The site on this NlpE-like protein from Coprobacter poses a mixed chemical problem. Its strands and loops place aromatic rings and small nonpolar groups right beside acidic side chains, so a binder must cover greasy surface without stranding a charge away from water. We approach it with a helical minibinder of 73 residues.

Here is the target: MILGFSLDACKHTKQKSPVVQESSVSEDSVKYIYEGILPAADAAGIRYTLTISAPQNSGDGTFVLQQAYLGTGEKDTIFTTTGRRYTHRGDANDINATVWQLKSDNGNEIFNFLYENDSTLILLNENFEKSDSELNYSLRLVK

And here is our starting binder: MSPIEEALEEMVEILQERYGGTGTAMSQNEYVQLARIFAAKYGLDAVRAMSDEQLIEKIEYYRERLKELLARQ

A model of the two together, with the target as the first chain:
Amino acid sequence: MILGFSLDACKHTKQKSPVVQESSVSEDSVKYIYEGILPAADAAGIRYTLTISAPQNSGDGTFVLQQAYLGTGEKDTIFTTTGRRYTHRGDANDINATVWQLKSDNGNEIFNFLYENDSTLILLNENFEKSDSELNYSLRLVK
Amino acid sequence: MSPIEEALEEMVEILQERYGGTGTAMSQNEYVQLARIFAAKYGLDAVRAMSDEQLIEKIEYYRERLKELLARQ
């Protein structure tokens, strides 16, 4: 089992040794990549590519978010935001929902994503509400 | 920092300086969202060339568009 490498005391739970491995984003971290095209005010859409790097089974980690503004010129403009992922309990409709809060390194932005299931994240507003529109606010796991 | 991220930071500062004088409160998050639109659509040189009247009118337009996209229905 691969997990034996970074989590010798895999549940462990009574042992404190499992936290020893997360200081760097090494081969002990797993990357998850989510992608989706979301609505834009000034473009055909914004392609979000969200990469999460975290130790297995961790609710923490780091993120890299790329937002590509589609159809705004000869080339799509791509903005990159980096920061840390945190897990928040509850959205506006479900006190038990799992929400990933992505806080940018410069402190200027927070992105709220509902963890709907292993393959789907849904963008929430600052009040933890889903949009009620027919437009797509979902990212899908691609790796 | 890449050139586009440097341009974005400068765009945020331009929008804050020229729109902030209107007395309308706007969050840092809103300024960053608008700055992405202006950087992607116009670029720094075009925004610097706009009159204050032109710039404020465009900011108000995109603020309303962003609110509509993010509003709870």

Every structure and every shift in binding comes from computation, not experiment. Each design makes one substitution in the best design so far, and only improvements are carried forward.

## Design 1: K41I

We begin in binder helix 2, where K41 just grazes target D42. K41I is predicted to be strongly unfavorable for binding. The variant has no reliable bound arrangement to inspect, but losing a positive charge near an aspartate is a plausible cause.

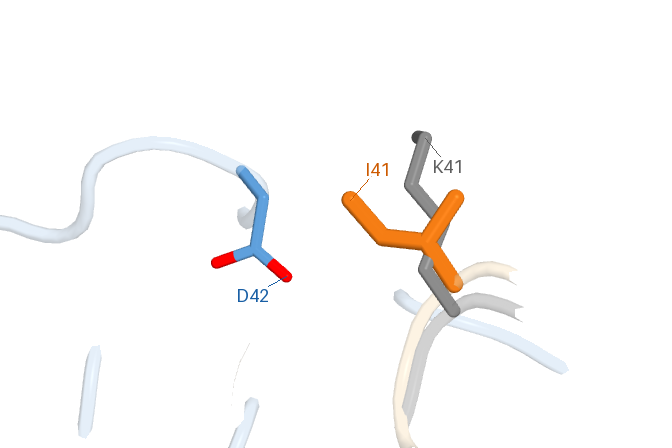
K41I laid onto the earlier pose near target D42, with the old side chain gray, the new one orange and target residues blue. In every panel, a dashed line is a polar contact in that particular model; some don't hold up in repeat predictions, and the text doesn't count them.

## Design 2: L69Y

In helix 4, binder L69 rests against target loop residues P39, A40 and A41, while its backbone hydrogen-bonds to target Y137. Following L69Y, the complex shows severely impaired binding in the model. No trustworthy pose emerges; perhaps the ring is too bulky for this loop.

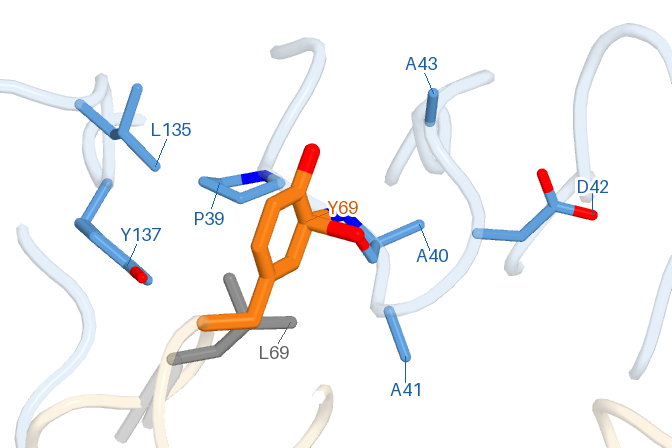
L69Y among target P39, A40, A41 and Y137.

## Design 3: A71G

Binder A71 sits in the terminal loop, without lasting target contact. Think of A71G as a predicted upgrade to binding, which we keep. Glycine makes no steady contact either, but the backbone of binder L69 gains a hydrogen bond to target S131. Extra backbone freedom may let this stretch settle better.

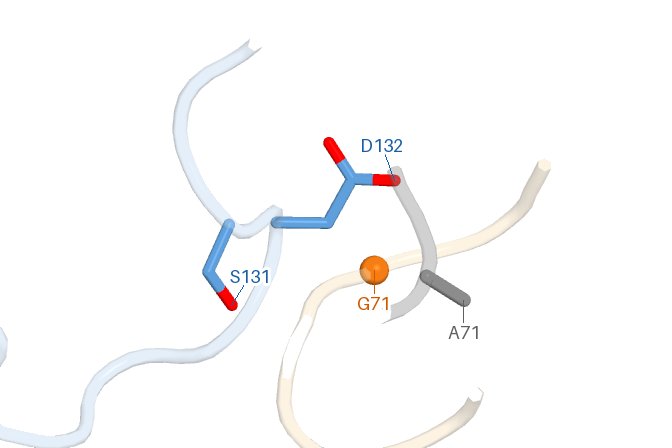
A71G near target S131 and D132.

## Design 4: I4Y

Over in helix 1, binder I4 lies against target strand residues T77 and F79. With I4Y, this binder is expected to grip far worse. Tyrosine reaches both partners, but binder A40 loses contact with target F79, suggesting that the ring disturbs neighboring packing.

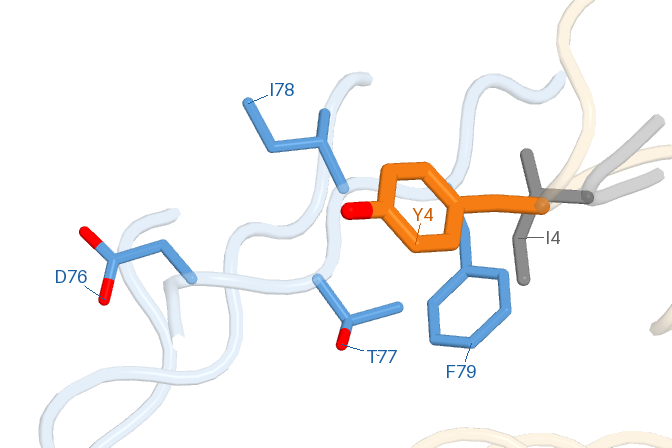
I4Y beside target T77 and F79.

## Design 5: Q28I

Binder Q28, in helix 2, leans on target loop residue N108. In the Q28I variant, predicted recognition improves over the best design so far, so we keep the isoleucine. Its partner is still N108; a less flexible, nonpolar side chain may simply cost less to bury.

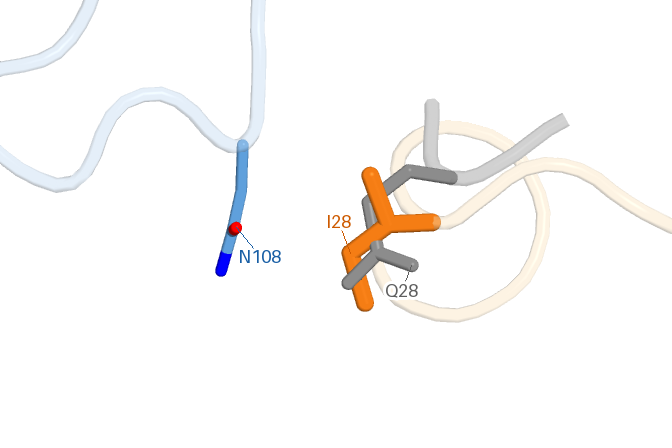
Q28I beside target N108.

## Design 6: I28D

Now that isoleucine, touching target N108, becomes aspartate. I28D is computed to be unfavorable for binding. The contact survives, so the likely penalty is partly burying a charge, consistent with isoleucine also outranking polar glutamine.

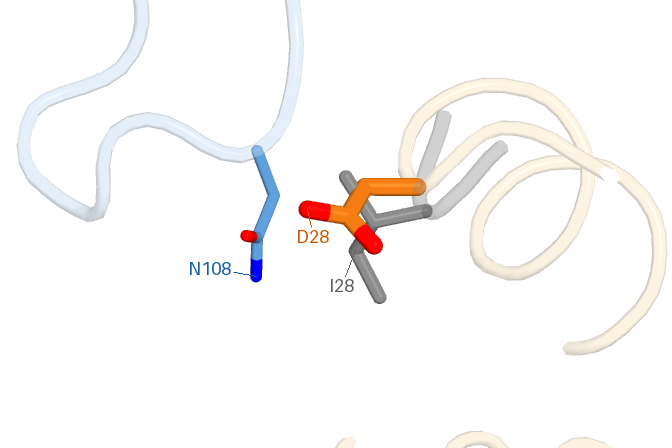
I28D beside target N108.

## Design 7: R65M

Binder R65, in helix 4, only brushes target A41. Following R65M, the complex shows essentially unchanged predicted binding. Methionine nestles against target A41 and D42, and binder K41 hydrogen-bonds to the D42 backbone. However, binder A40 leaves target T77, and binder L70 loses its backbone hydrogen bond to target N125. These changes may cancel, and arginine stays.

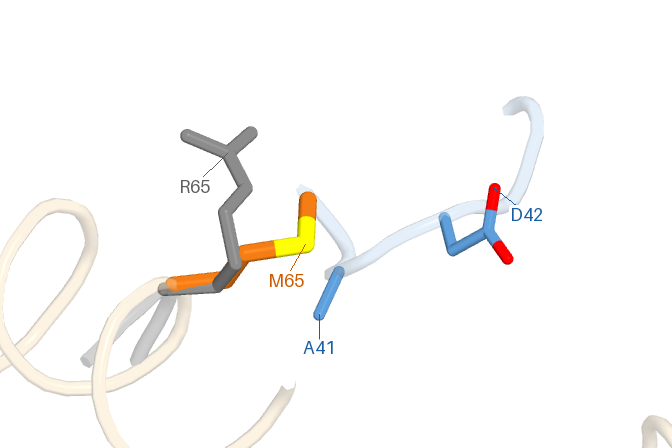
R65M beside target A41 and D42.

## Design 8: Q73Y

At the binder's tail, Q73 skims target E126 and N127. Think of Q73Y as neutral for predicted binding. Tyrosine meets target L123, and binder L70 meets target Y137, but pinning down a chain end may cost what those contacts earn. Glutamine stays.

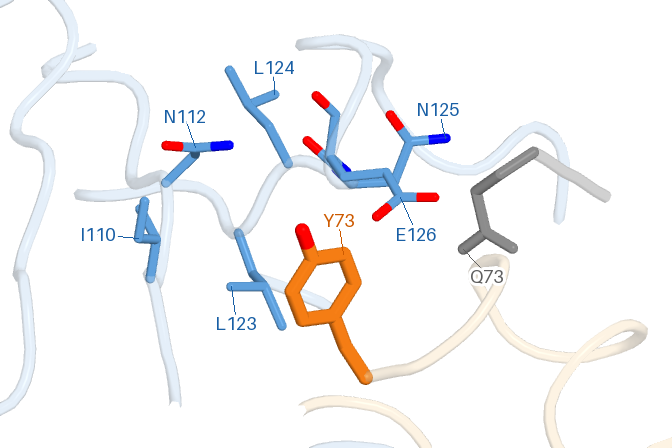
Q73Y near target L123, N125 and E126, with the old binder laid onto the new pose.

## Design 9: A39L

Back in helix 2, binder A39 touches target F79. With A39L, the modelled binder grips better, and leucine joins the best design so far. It meets the same aromatic ring, probably covering more of it than a methyl group can.

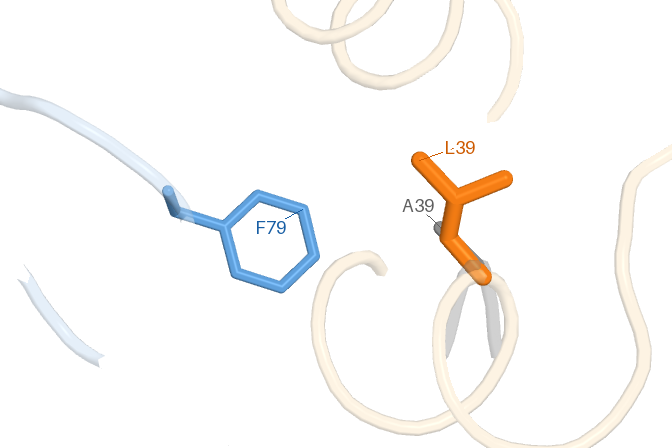
A39L beside target F79.

## Design 10: K41A

By now, binder K41 lies against target D42 and forms a salt bridge with it. In the K41A variant, predicted recognition is far poorer than in the best design so far. Alanine hardly reaches D42, and binder Y62 loses its hydrogen bond there. Although binder I37 and Y62 gain contacts with that loop, both substitutions at this position suggest that the charge matters.

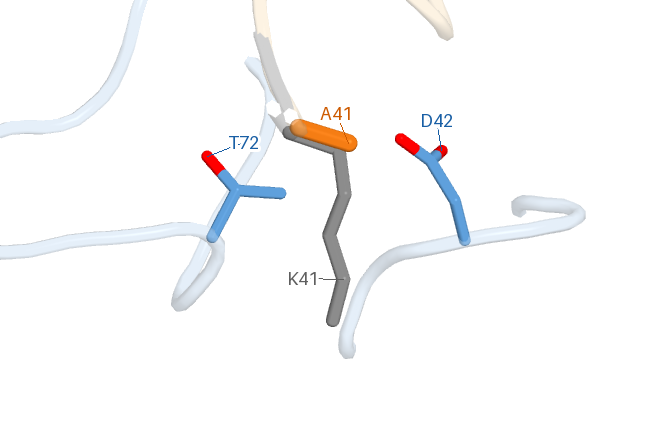
K41A near target D42 and T72.

## Design 11: L69F

Binder L69 covers target P39, A40 and A41, its backbone bonded to target S131 and Y137. L69F is predicted to be highly unfavorable for binding. Phenylalanine keeps the loop contacts, but the S131 hydrogen bond disappears, as does the one from binder L70 to target N125. An aromatic ring here probably displaces the backbone, which would also fit the tyrosine result.

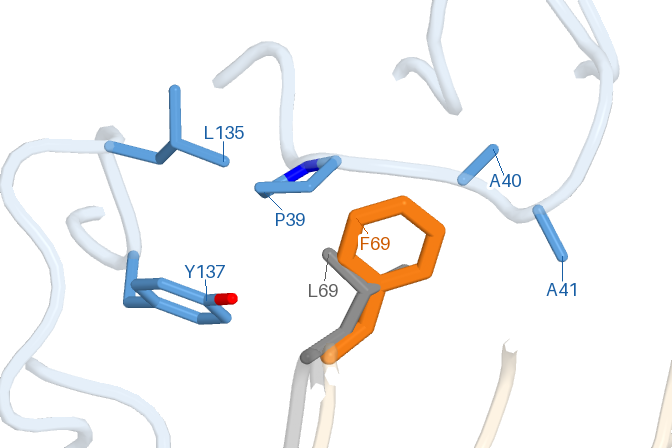
L69F among target P39, A40, A41 and Y137.

## Design 12: L8N

Binder L8, in helix 1, also sits against target F79. Following L8N, the complex shows impaired binding in the prediction. Asparagine still touches the ring, but a small polar amide is presumably a poorer partner for it.

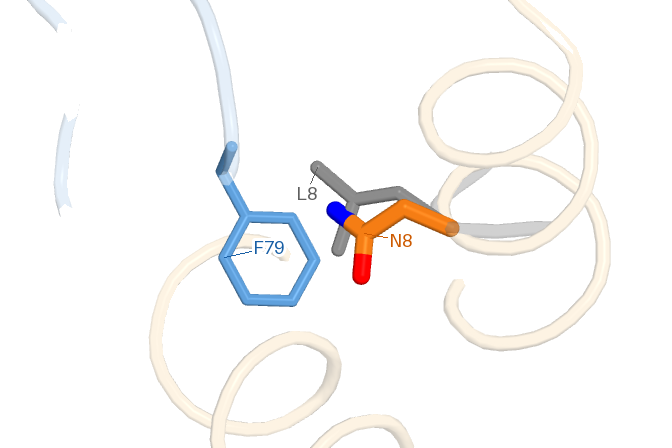
L8N beside target F79.

## Design 13: I4Y

We return to binder I4, against target T77 and F79, now with I28 and L39 in the binder. Think of I4Y as a large downgrade to expected binding. Tyrosine retains T77 but loses F79. The ring seems a poor fit in either background.

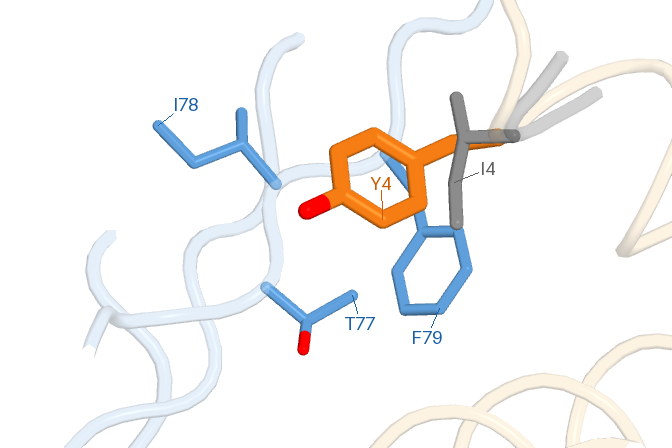
I4Y beside target T77, I78 and F79.

## Design 14: V32S

Binder V32, in helix 2, presses against target strand residue E109. With V32S, this binder is predicted to grip much worse. Yet serine keeps the contact and adds a hydrogen bond to E109, while binder N29 gains one to the backbone of target I110. Binder R65, meanwhile, leaves target A41. The new bonds apparently cannot replace valine's nonpolar bulk.

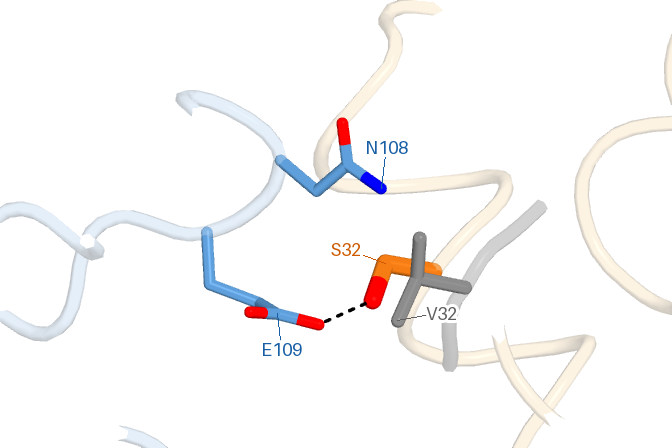
V32S near target N108 and E109.

## Design 15: Y62W

From helix 4, binder Y62 both touches target D42 and hydrogen-bonds to it. In the Y62W variant, computed recognition falls far below that of the best design so far. Tryptophan contacts target A41 and D42 without that bond. Binder R36 also loses its hydrogen bond to target Q67, and binder A40 and K41 lose packing, so the larger ring may unseat helix 2.

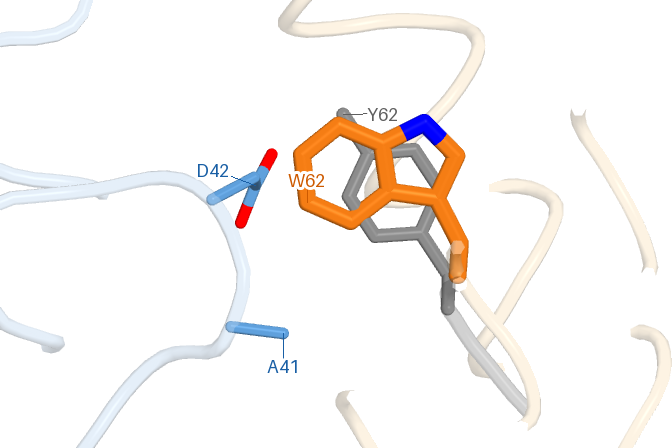
Y62W beside target A41 and D42.

## Design 16: L69Q

Next, binder L69, against target P39, A40 and A41, becomes glutamine. L69Q is unfavorable for predicted binding, though less so than the aromatics. Glutamine preserves both backbone hydrogen bonds and adds a bond to the backbone of target A40, but gives up leucine's snug loop contacts. That nonpolar fit is probably worth more.

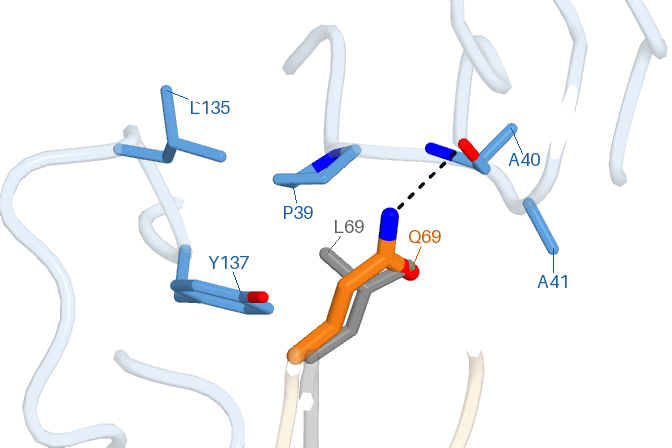
L69Q among target P39, A40, A41 and Y137.

## Design 17: R72T

In the terminal loop, binder R72 hydrogen-bonds through its backbone to target N125. Following R72T, the modelled complex shows about the same binding. Threonine loses that bond and only grazes target N125, N127 and E129, suggesting that the bond contributes little. Arginine stays.

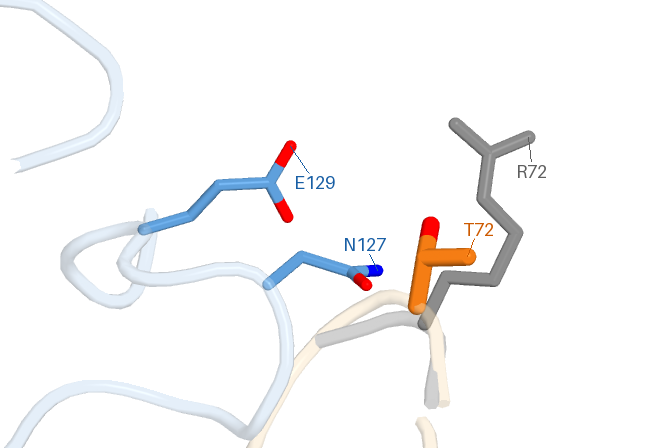
R72T near target N127 and E129.

## Design 18: R72K

The same arginine, its backbone bonded to target N125, now becomes lysine. Think of R72K as a neutral substitution for predicted binding. Lysine also drops the bond and merely brushes target D132, so this position appears tolerant. Again we keep arginine.

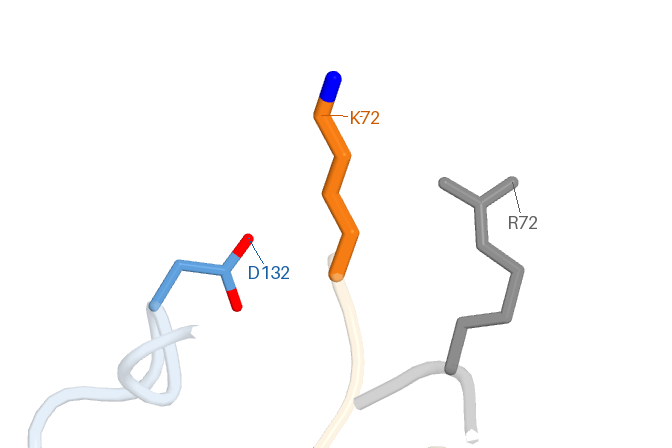
R72K near target D132, with the old binder laid onto the new pose.

## What this target wants

The best design overall carries A71G, Q28I and A39L. It ranks far above the start in predicted binding, with a confidently modelled interface.

Here is its sequence: MSPIEEALEEMVEILQERYGGTGTAMSINEYVQLARIFLAKYGLDAVRAMSDEQLIEKIEYYRERLKELLGRQ

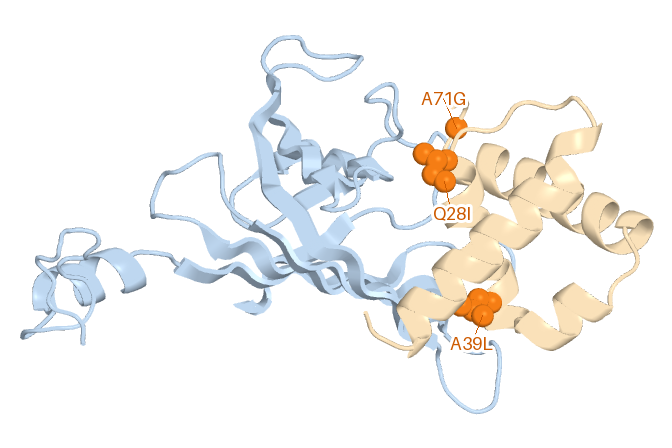
The whole final complex, with the target pale blue, the binder pale orange and side chains that differ from the start as orange spheres.

So what do the predictions favor? Around target F79, they favor aliphatic side chains: binder I4, L8 and L39. Nonpolar residues also suit binder positions 28 and 32, even though they face target N108 and E109. Binder R36, which forms a salt bridge with target E109, and binder A40 complete this face, although neither is varied here.

At target D42, the predictions favor a positive charge from binder K41 and a hydrogen bond from binder Y62. The adjoining target loop prefers leucine at binder position 69, with glycine at 71 apparently helping the backbone settle. Binder positions 72 and 73 tolerate the substitutions tried.

Finally, the predictions advise against aromatic rings at binder positions 4 and 69, tryptophan at 62, removing the charge at 41, and polar replacements at 8, 28, 32 and 69, even when they bring a new hydrogen bond.